# Hydrolase Cof and a Minibinder: Questions and Answers on the Interface

The target is Hydrolase Cof from Planococcaceae.

Target sequence: MDKKILFFDIDGTLYNSEKKLPSATYEAIKKAEENGHEVVIATGRSPFFLKPVLEELGLDSFISFNGQYVVYKGKVISERPIPMEIVEKLVVQAEEENNPVVFLDDVRMTSAAKDDVKVRTSMDSLFYPMPEVDGEYYKQSNTYQILLYVDEHGEERYANLFPELKLIRWHEFSVDVINKDVSKAYGIQQFLKHTAFEIEDAIAFGDGLNDVEMLQAAGTSVAMGNGHPKAKEAATFVTDHVDDDGLSKAMKKLGLW

Starting binder sequence, the first working design: SEEKRELFRKNLEKVAGYPQLDKDNFVGFYLVAAQYLAEDPEYSEEDVEDFLEIAQEVEAKYF

In silico complex, binder last:
């Protein structure tokens, strides 16, 4: 069998409904690697929140920040941060409007504001600690995501001023700010540029709406039985539910292990 | 406790109710929260288990 490159979503695909890695899935992944296939995580998560998954699976290749930060065998091979010019303009706007901001790079979250009550309230709502305070850190690191503290009026104003960015509200006080038009599919394209694999050699596994583009783009793709109807429509075929060893069964059907 | 369980559900449902937030974002948020709760001496192992149980119920309801 020709070598393939395998892209896996995490939750609802690799990890079951109890957020545990099924033993059959672990075995299938390890056997696929022994057979010479490459295994890559594809996620919206930041790299610093991905570490436990990478350690449990013994993996060091991943697409994070929905394609903005791509690592192959421990080496960063592609980065698409929010352009520094855009970050600087956003910071100036936020200072003028007295809107707190929190920056996310590949390592940590850093707040521009000290002891801001809106930042604290939103972090408390997620049971998160307050971020470190360093209003200049963004000048020395790549920013992949910003937490911007604005109401709906401010959200609309920033969306108009920064057409390059996408805003996603998650709290009364705050929106996530990311590069527009990034996706797991974009991340796969960047990953493949640094390998000998073509898109026809790529196999994608997923379950959610955010997997639809990845499932459409890969040469072969599998939607989980627990997946969203649109993910199932996008995939080459649908396997059993994640709680019924659907992933290992699909990998077996494809001859990967 | 019942008070902590009510707080967990209230906060998780509020976040899950934002229409632009997808499943991957929501699950990422609460798994990170669980990691922080596990490191916080104010919260027991039982509290973290309760949090995850409630988060999974909310996930199933909204996504």
């Amino acid at each position: 069998m020709d070598k393939k490159i395998l892209f896996f979503d995490i939750d609802g695909t690799l990890y079951n409904s109890e957020k545990k890695l099924p033993s059959a899935t672990y075995e299938a992944i390890k056997k696929a690697e022994e057979n010479g296939h490459e295994v890559v995580i594809a996620t919206g998560r930041s790299p610093f929140f991905l570490k436990p998954v990478l350690e449990e699976l013994g993996l060091d290749s991943f697409i994070s920040f929905n394609g903005q930060y791509v690592v192959y065998k421990g080496k960063v091979i592609s980065e698409r941060p929010i352009p520094m010019e855009i970050v600087e303009k956003l910071v100036v706007q936020a200072e003028e409007e007295n809107n707190p901001v929190v920056f996310l790079d590949d390592v940590r979250m850093t707040s521009a504001a000290k002891d801001d009550v809106k930042v604290r309230t939103s972090m408390d709502s997620l049971f998160y600690p307050m971020p470190e305070v360093d209003g200049e850190y963004y000048k020395q690191s790549n920013t992949y995501q910003i937490l911007l503290y604005v109401d709906e009026h401010g959200e609309e104003r920033y969306a108009n001023l920064f057409p390059e960015l996408k805003l996603i509200r998650w709290h009364e006080f705050s929106v996530d700010v990311i590069n527009k038009d990034v996706s797991k599919a974009y991340g796969i394209q960047q990953f493949l540029k640094h390998t000998a694999f073509e898109i026809e050699d790529a196999i994608a596994f997923g379950d959610g709406l955010n997997d639809v583009e990845m499932l459409q783009a890969a040469g072969t793709s599998v939607a989980m039985g627990n997946g969203h109807p649109k993910a199932k429509e996008a995939a080459t075929f649908v396997t059993d539910h994640v709680d019924d060893d659907g992933l290992s069964k699909a990998m077996k059907k494809l001859g990967l292990w | 406790s019942e008070e902590k369980r009510e707080l967990f559900r209230k906060n998780l449902e509020k976040v899950a109710g934002y229409p632009q937030l997808d499943k991957d974002n929501f699950v990422g948020f609460y798994l990170v929260a669980a990691q922080y709760l596990a490191e916080d001496p104010e919260y027991s192992e039982e509290d973290v288990e309760d949090f995850l149980e409630i988060a999974q119920e909310v996930e199933a309801k909204y996504f």

Every structure and every outcome below comes from computer prediction; no assay has measured any of it.

## Helix 3 and the K19 corner

The binder's Y43 sits in the loop before helix 3, and its E59 sits on helix 3. What does a variant carrying Y43F and E59W do to predicted binding?

Result: The pair is predicted to be strongly deleterious, and the working design is unchanged. Before the change, Y43 makes only slight contact with the target's F127, while E59 forms a salt bridge with the target's K19. With both mutations, the model no longer settles on a reliable placement for the binder, so no new contacts can be read. Tryptophan has no charge to offer K19, which may contribute, but the two mutations are not separated here.

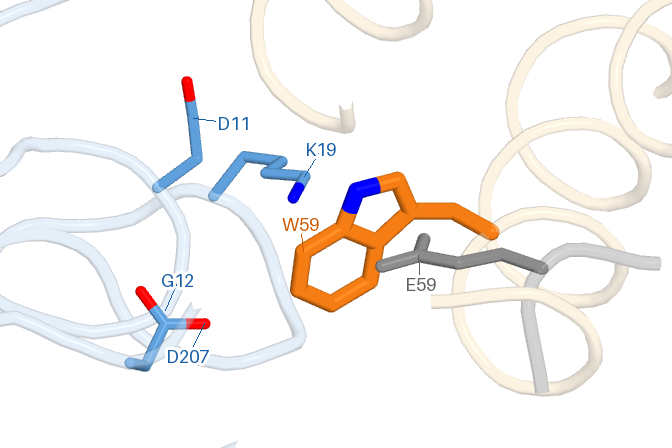
Close-up of E59W, with the old side chain in gray, the new one in orange and target residues including K19 and D11 in blue. In every panel, a dashed line is a polar contact in that particular model; the text counts only contacts that most of the models share.

## The face of helix 2 near Y128

The binder's Q20 lies in the loop between helices 1 and 2, and its Y36 lies on helix 2. How does a variant with Q20Y and Y36V fare?

Result: It is a far poorer predicted binder, and neither mutation is kept. In the working design, Q20 rests against the target's I168 and its side chain hydrogen-bonds to the backbone of R169, while Y36 packs against the target's Y128 and P129. The variant has no trustworthy predicted pose. Valine is smaller than tyrosine and lacks its aromatic ring, so lost packing is a plausible factor, though Q20Y could be equally responsible.

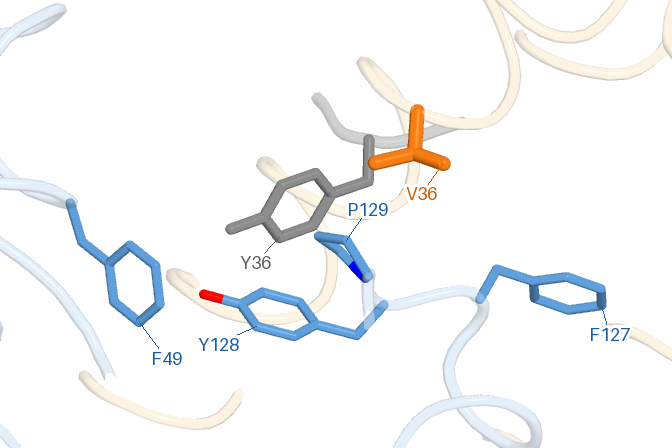
Close-up of Y36V, with target residues F49, F127, Y128 and P129.

What if Y36 alone is changed, this time to another ring-bearing residue, with Y36H?

Result: The variant is inferior by the score, by a clear but not extreme margin, so Y36 stays. The contacts do not explain the drop: H36 still packs against the target's Y128 and P129, just as Y36 does. Histidine's ring is smaller and more polar than tyrosine's, so it may simply fill this spot less well.

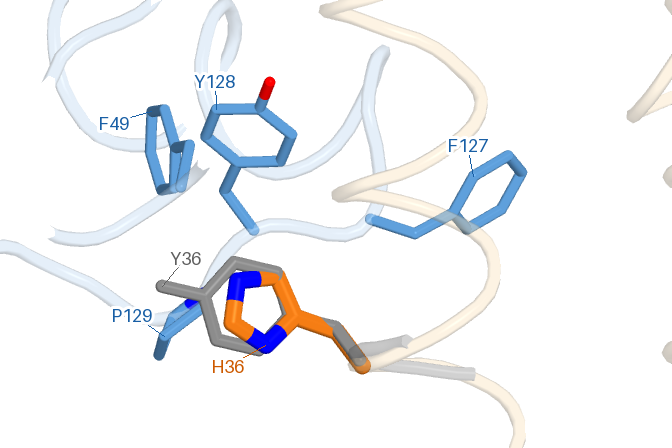
Close-up of Y36H, with target residues F49, F127, Y128 and P129.

One turn earlier on helix 2, the binder's A33 packs against the target's Y128. What does the small, polar mutation A33S do?

Result: The predicted effect is positive and large, and S33 is carried forward in the working design. The serine side chain forms a hydrogen bond to the backbone of the target's L126, which alanine cannot do. Elsewhere, the binder's D24 now packs against the target's N210. The new hydrogen bond is the likeliest reason for the gain, since the hydroxyl group is all that serine adds to alanine.

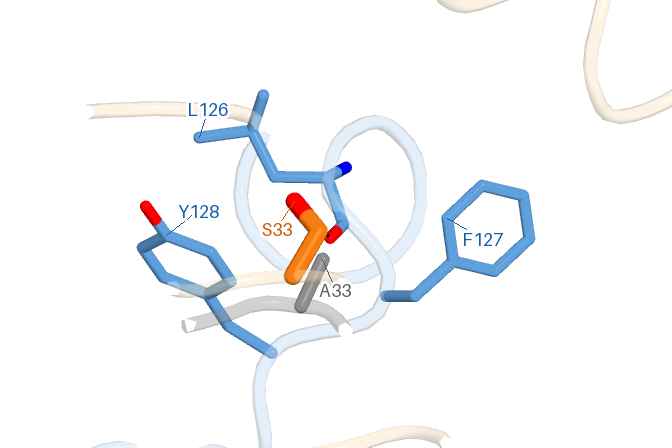
Close-up of A33S, with target residues L126, F127 and Y128.

## The W170 strand and the L126 backbone

The binder's L21, in the loop before helix 2, packs against the target's W170, and E59 on helix 3 now has only marginal contact with K19. What follows from L21F and E59Q together?

Result: The variant is predicted to diminish binding severely, and the working design stands. F21 still packs against W170, while Q59 has no lasting contact with the target. The neighborhood shifts as well. The side chain of the binder's N11 hydrogen-bonds to the backbone of the target's D124 instead of S125. The binder's Q20 loses its hydrogen bond to the target's E155, and its side-chain bond to the backbone of R169 gives way to a backbone-to-backbone one. The binder's P19 now packs against R169. The larger phenylalanine may disturb the loop, but the result belongs to the pair.

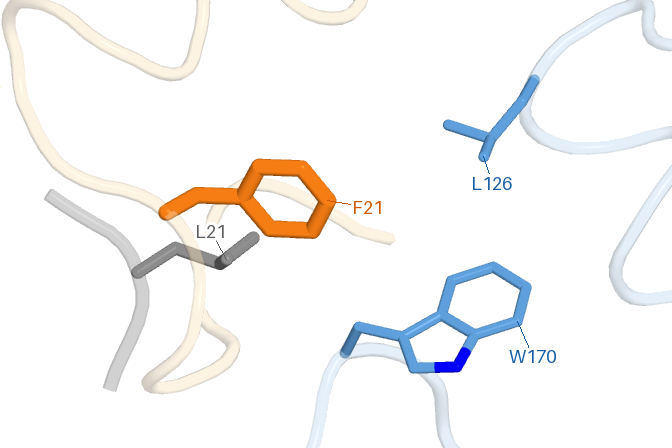
Close-up of L21F, with the old binder laid onto the new pose and target residues L126 and W170.

Returning to helix 2, what happens when S33 becomes a bulky residue and Y36 loses its side chain, through S33Y and Y36G?

Result: This variant is also far inferior by the score and is not adopted. Beforehand, S33 hydrogen-bonds to the backbone of the target's L126, and Y36 packs against the target's F49, Y128 and P129. Afterward, the prediction gives no dependable pose. Tyrosine is much larger than serine, and glycine has no side chain to pack, so either mutation could plausibly do harm; their shares cannot be told apart.

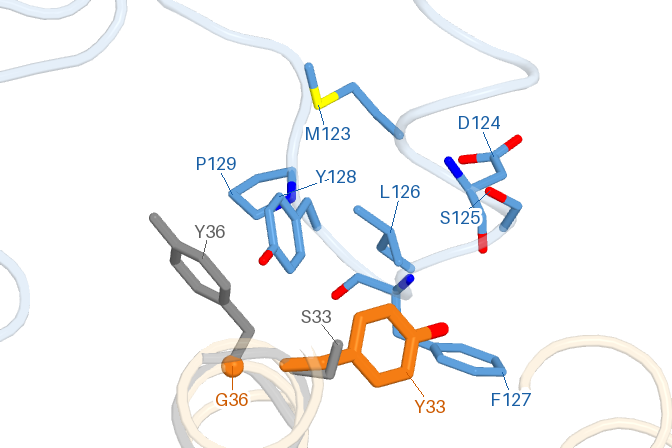
Close-up of S33Y and Y36G, with the variant laid onto the earlier design's pose and target residues including L126, F127 and Y128.

## The E18 loop and the aspartate-lined loops

The binder's Q56, on helix 3, hydrogen-bonds through its side chain to the backbone of the target's S17. What does Q56R change?

Result: The mutation is predicted to be neutral, and Q56 is retained. The arginine gives up the hydrogen bond and packs against the target's E18 instead. One modest contact seems to replace another, which would fit an unchanged score.

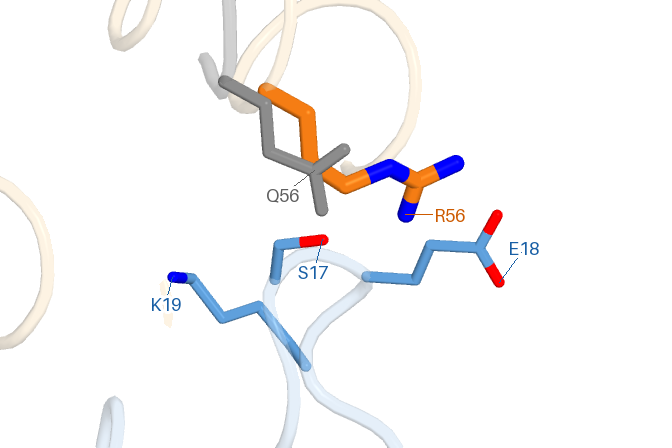
Close-up of Q56R, with target residues S17, E18 and K19.

The binder's D24, at the start of helix 2, packs against the target's N210, in a region that also holds the target's acidic D9. What does reversing its charge with D24K do?

Result: D24K is predicted to be strongly deleterious in this design, and D24 remains. The model finds no confident arrangement for the variant, so there are no new contacts to compare. The old contacts do not explain the result, since a positive charge might be expected to suit a region with acidic residues.

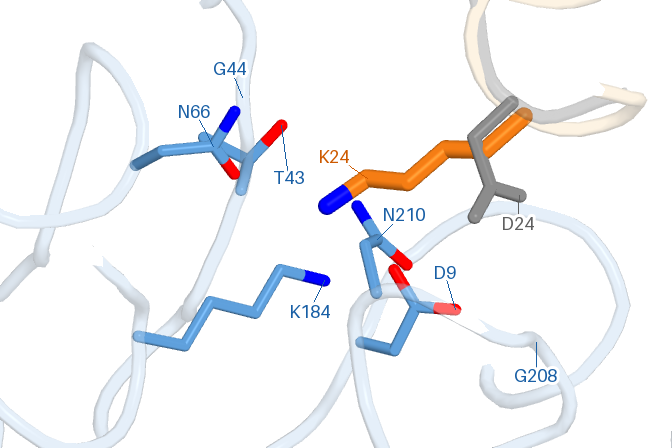
Close-up of D24K, with the variant laid onto the earlier design's pose and target residues including D9, G208 and N210.

## From the L126 and W170 patch to the F49 pocket

The binder's F29, on helix 2, packs against the target's L126 and W170, and its F51, on helix 3, packs against the target's F127. How does a variant with F29N and F51W compare?

Result: It is a poorer predicted binder, and the working design keeps both phenylalanines. N29 still touches L126 but loses W170; its backbone hydrogen bond to the target's Y128 survives. W51 still packs against F127. Around them, the binder's Y43 gains packing on F127, whereas N11 loses its own. Q20 loses both its hydrogen bond to the target's E155 and its packing on I168. Asparagine is shorter and more polar than phenylalanine, which may explain the lost W170 contact, but the score reflects both mutations.

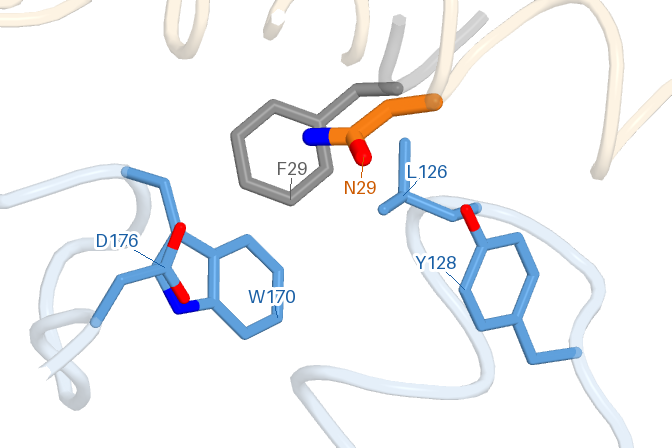
Close-up of F29N, with target residues L126, Y128, W170 and D176.

If D24 is replaced by an uncharged, greasy residue, D24L, what is the prediction?

Result: The predicted effect is negative and large, so D24 stays. Before the change, D24 packs against the target's N210; the variant yields no reliable pose to set beside that. Leucine may be poorly suited to such polar surroundings, though the contacts cannot confirm this.

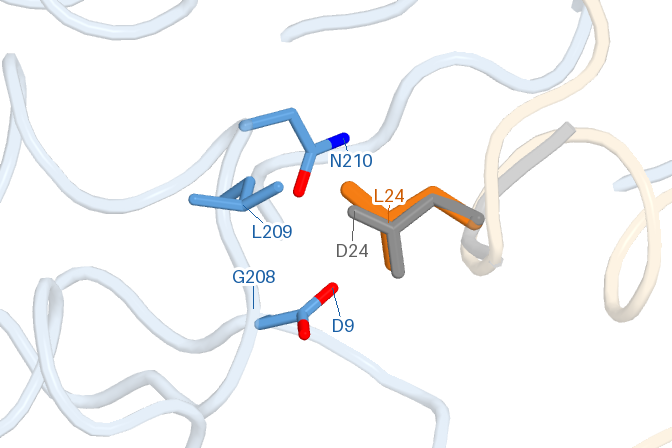
Close-up of D24L, with the variant laid onto the earlier design's pose and target residues D9, G208, L209 and N210.

The binder's K14, on helix 1, forms a salt bridge with the target's E172, and its V32, on helix 2, packs against the target's F49 and Y128. What do K14R and V32K do together?

Result: Together they are predicted to be highly deleterious, and neither enters the working design. No confident placement emerges for the variant. Arginine keeps the positive charge of K14, whereas V32K puts a charge where a nonpolar side chain had packed, so the latter is the easier suspect. No variant tests it alone.

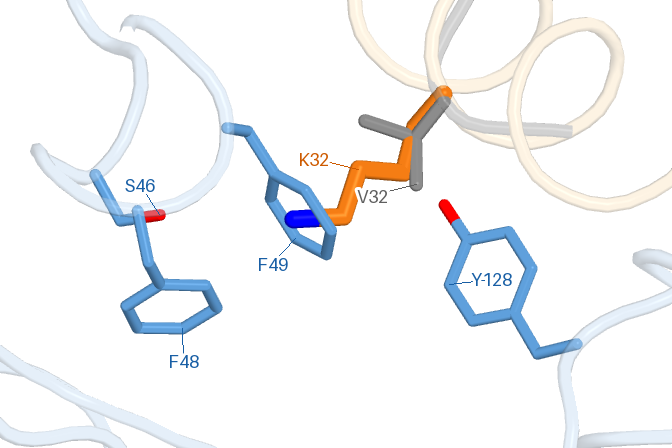
Close-up of V32K, with target residues S46, F48, F49 and Y128, and the variant laid onto the earlier design's pose.

## Position 29, beside W170 and D176

What does F29K do on its own, placing a long, charged side chain beside the target's L126 and W170?

Result: F29K is predicted to be beneficial, a clear improvement, and K29 joins the working design. It keeps the packing on L126 and W170 as well as the backbone hydrogen bond to Y128, and it adds a salt bridge with the target's D176. That salt bridge is the only new contact, but this variant alone cannot show whether the charge or the shape of lysine matters more.

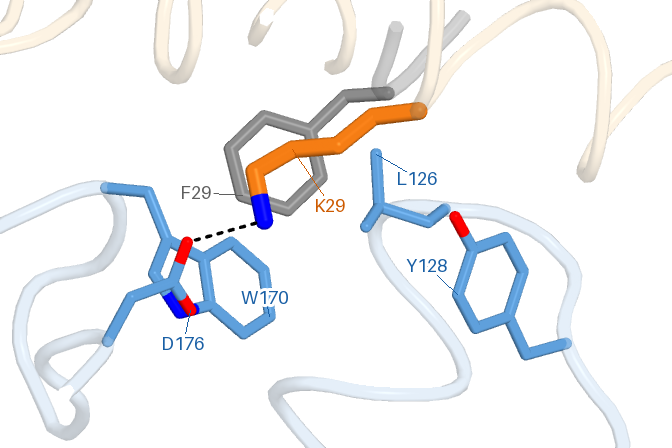
Close-up of F29K, with target residues L126, Y128, W170 and D176.

What if the charge is removed but the length is largely kept, with K29M?

Result: The score barely moves, so the mutation counts as neutral and K29 stays. M29 loses the salt bridge with the target's D176 but keeps the packing on L126 and W170 and the backbone hydrogen bond to Y128. This suggests that a long, flexible side chain matters more here than the charge does.

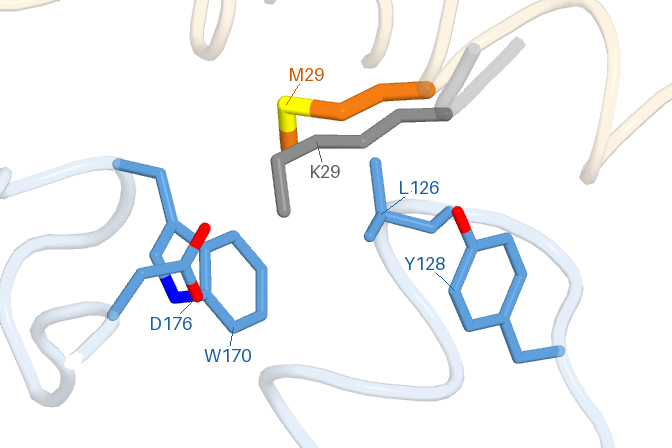
Close-up of K29M, with target residues L126, Y128, W170 and D176.

## The acidic loops, helix 1 and position 29

The binder's V15, on helix 1, has little contact with the target's L126 and W170. The binder's D24 hydrogen-bonds to and packs against the target's N210, but its negative charge lies close to the target's D9 and D207. What does a variant with V15L and D24K do?

Result: The variant is superior by the score, a clear gain, and both mutations are carried forward. L15 packs against L126 and W170. K24 forms salt bridges with D9 and D207, and its side chain hydrogen-bonds to the backbone of the target's D11. K29, meanwhile, loses its packing on L126. Replacing like charges with opposite ones is a sensible reason for improvement, yet D24K failed in an earlier design that had V15 and F29. Its benefit may therefore depend on context, and V15L is not tested alone.

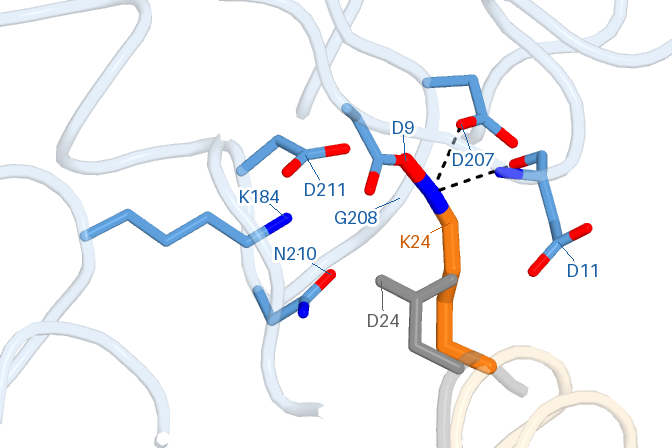
Close-up of D24K, with target residues including D9, D11, D207 and N210.

In this updated design, K29 packs against the target's W170 and forms a salt bridge with D176. How does K29H compare?

Result: It is predicted to weaken binding, by a clear margin, and K29 is kept. H29 packs against the target's L126 and hydrogen-bonds to Y128 and D176, and the backbone hydrogen bond to Y128 remains. The packing on W170 and the salt bridge are gone. Histidine is shorter than lysine, which may explain why it no longer packs on W170.

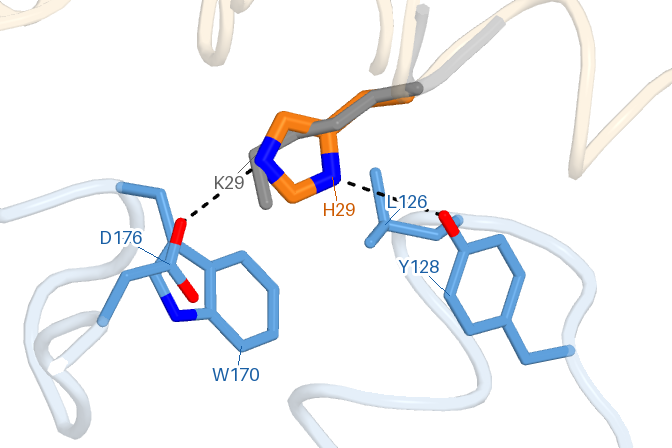
Close-up of K29H, with target residues L126, Y128, W170 and D176.

## The final design and what this target wants

The best design overall carries V15L, D24K, F29K and A33S, and it is predicted to be a far better binder than the start, with a confidently modelled interface.

Final binder sequence: SEEKRELFRKNLEKLAGYPQLDKKNFVGKYLVSAQYLAEDPEYSEEDVEDFLEIAQEVEAKYF

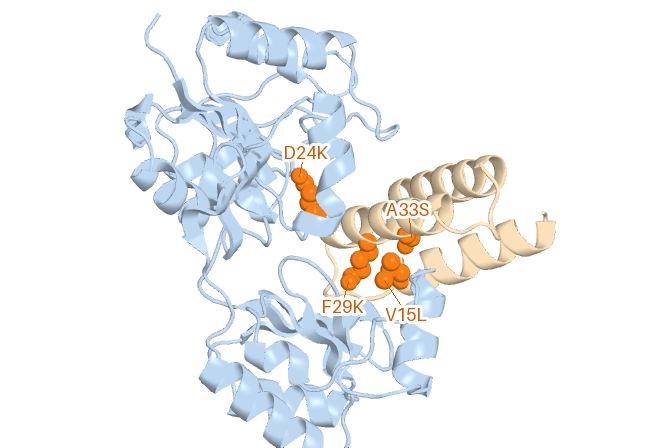
The whole final complex, with the target in pale blue, the binder in pale orange and the side chains that differ from the start as orange spheres.

The predictions favor a binder that covers the target's F127, L126, Y128 and W170 with well-fitted, mostly nonpolar side chains. The binder's L7, F8, L37 and F51 gather on F127, while L15 and L21 reach W170. Y36 packs against F49, Y128 and P129, and the predictions favor leaving it as tyrosine: histidine alone scores worse, and the valine and glycine variants fail alongside other mutations. V32 fills a nonpolar spot by F49 and Y128, where adding a charge looks risky, though that was tried only in a pair.

Position 33 favors a small side chain that can hydrogen-bond, and serine is the clearest single gain. Position 29 favors a long, flexible side chain: lysine and methionine score alike, while phenylalanine and histidine score worse.

Near the target's D9 and D207, a positive charge at position 24 makes well-matched contacts in the final design, but the same mutation failed in an earlier one, so it should be judged together with its neighbors. At the K19 corner, the binder's E59 supplies a matching negative charge; both variants that removed it scored far worse, each with a second mutation. Position 56 is more tolerant, at least of arginine.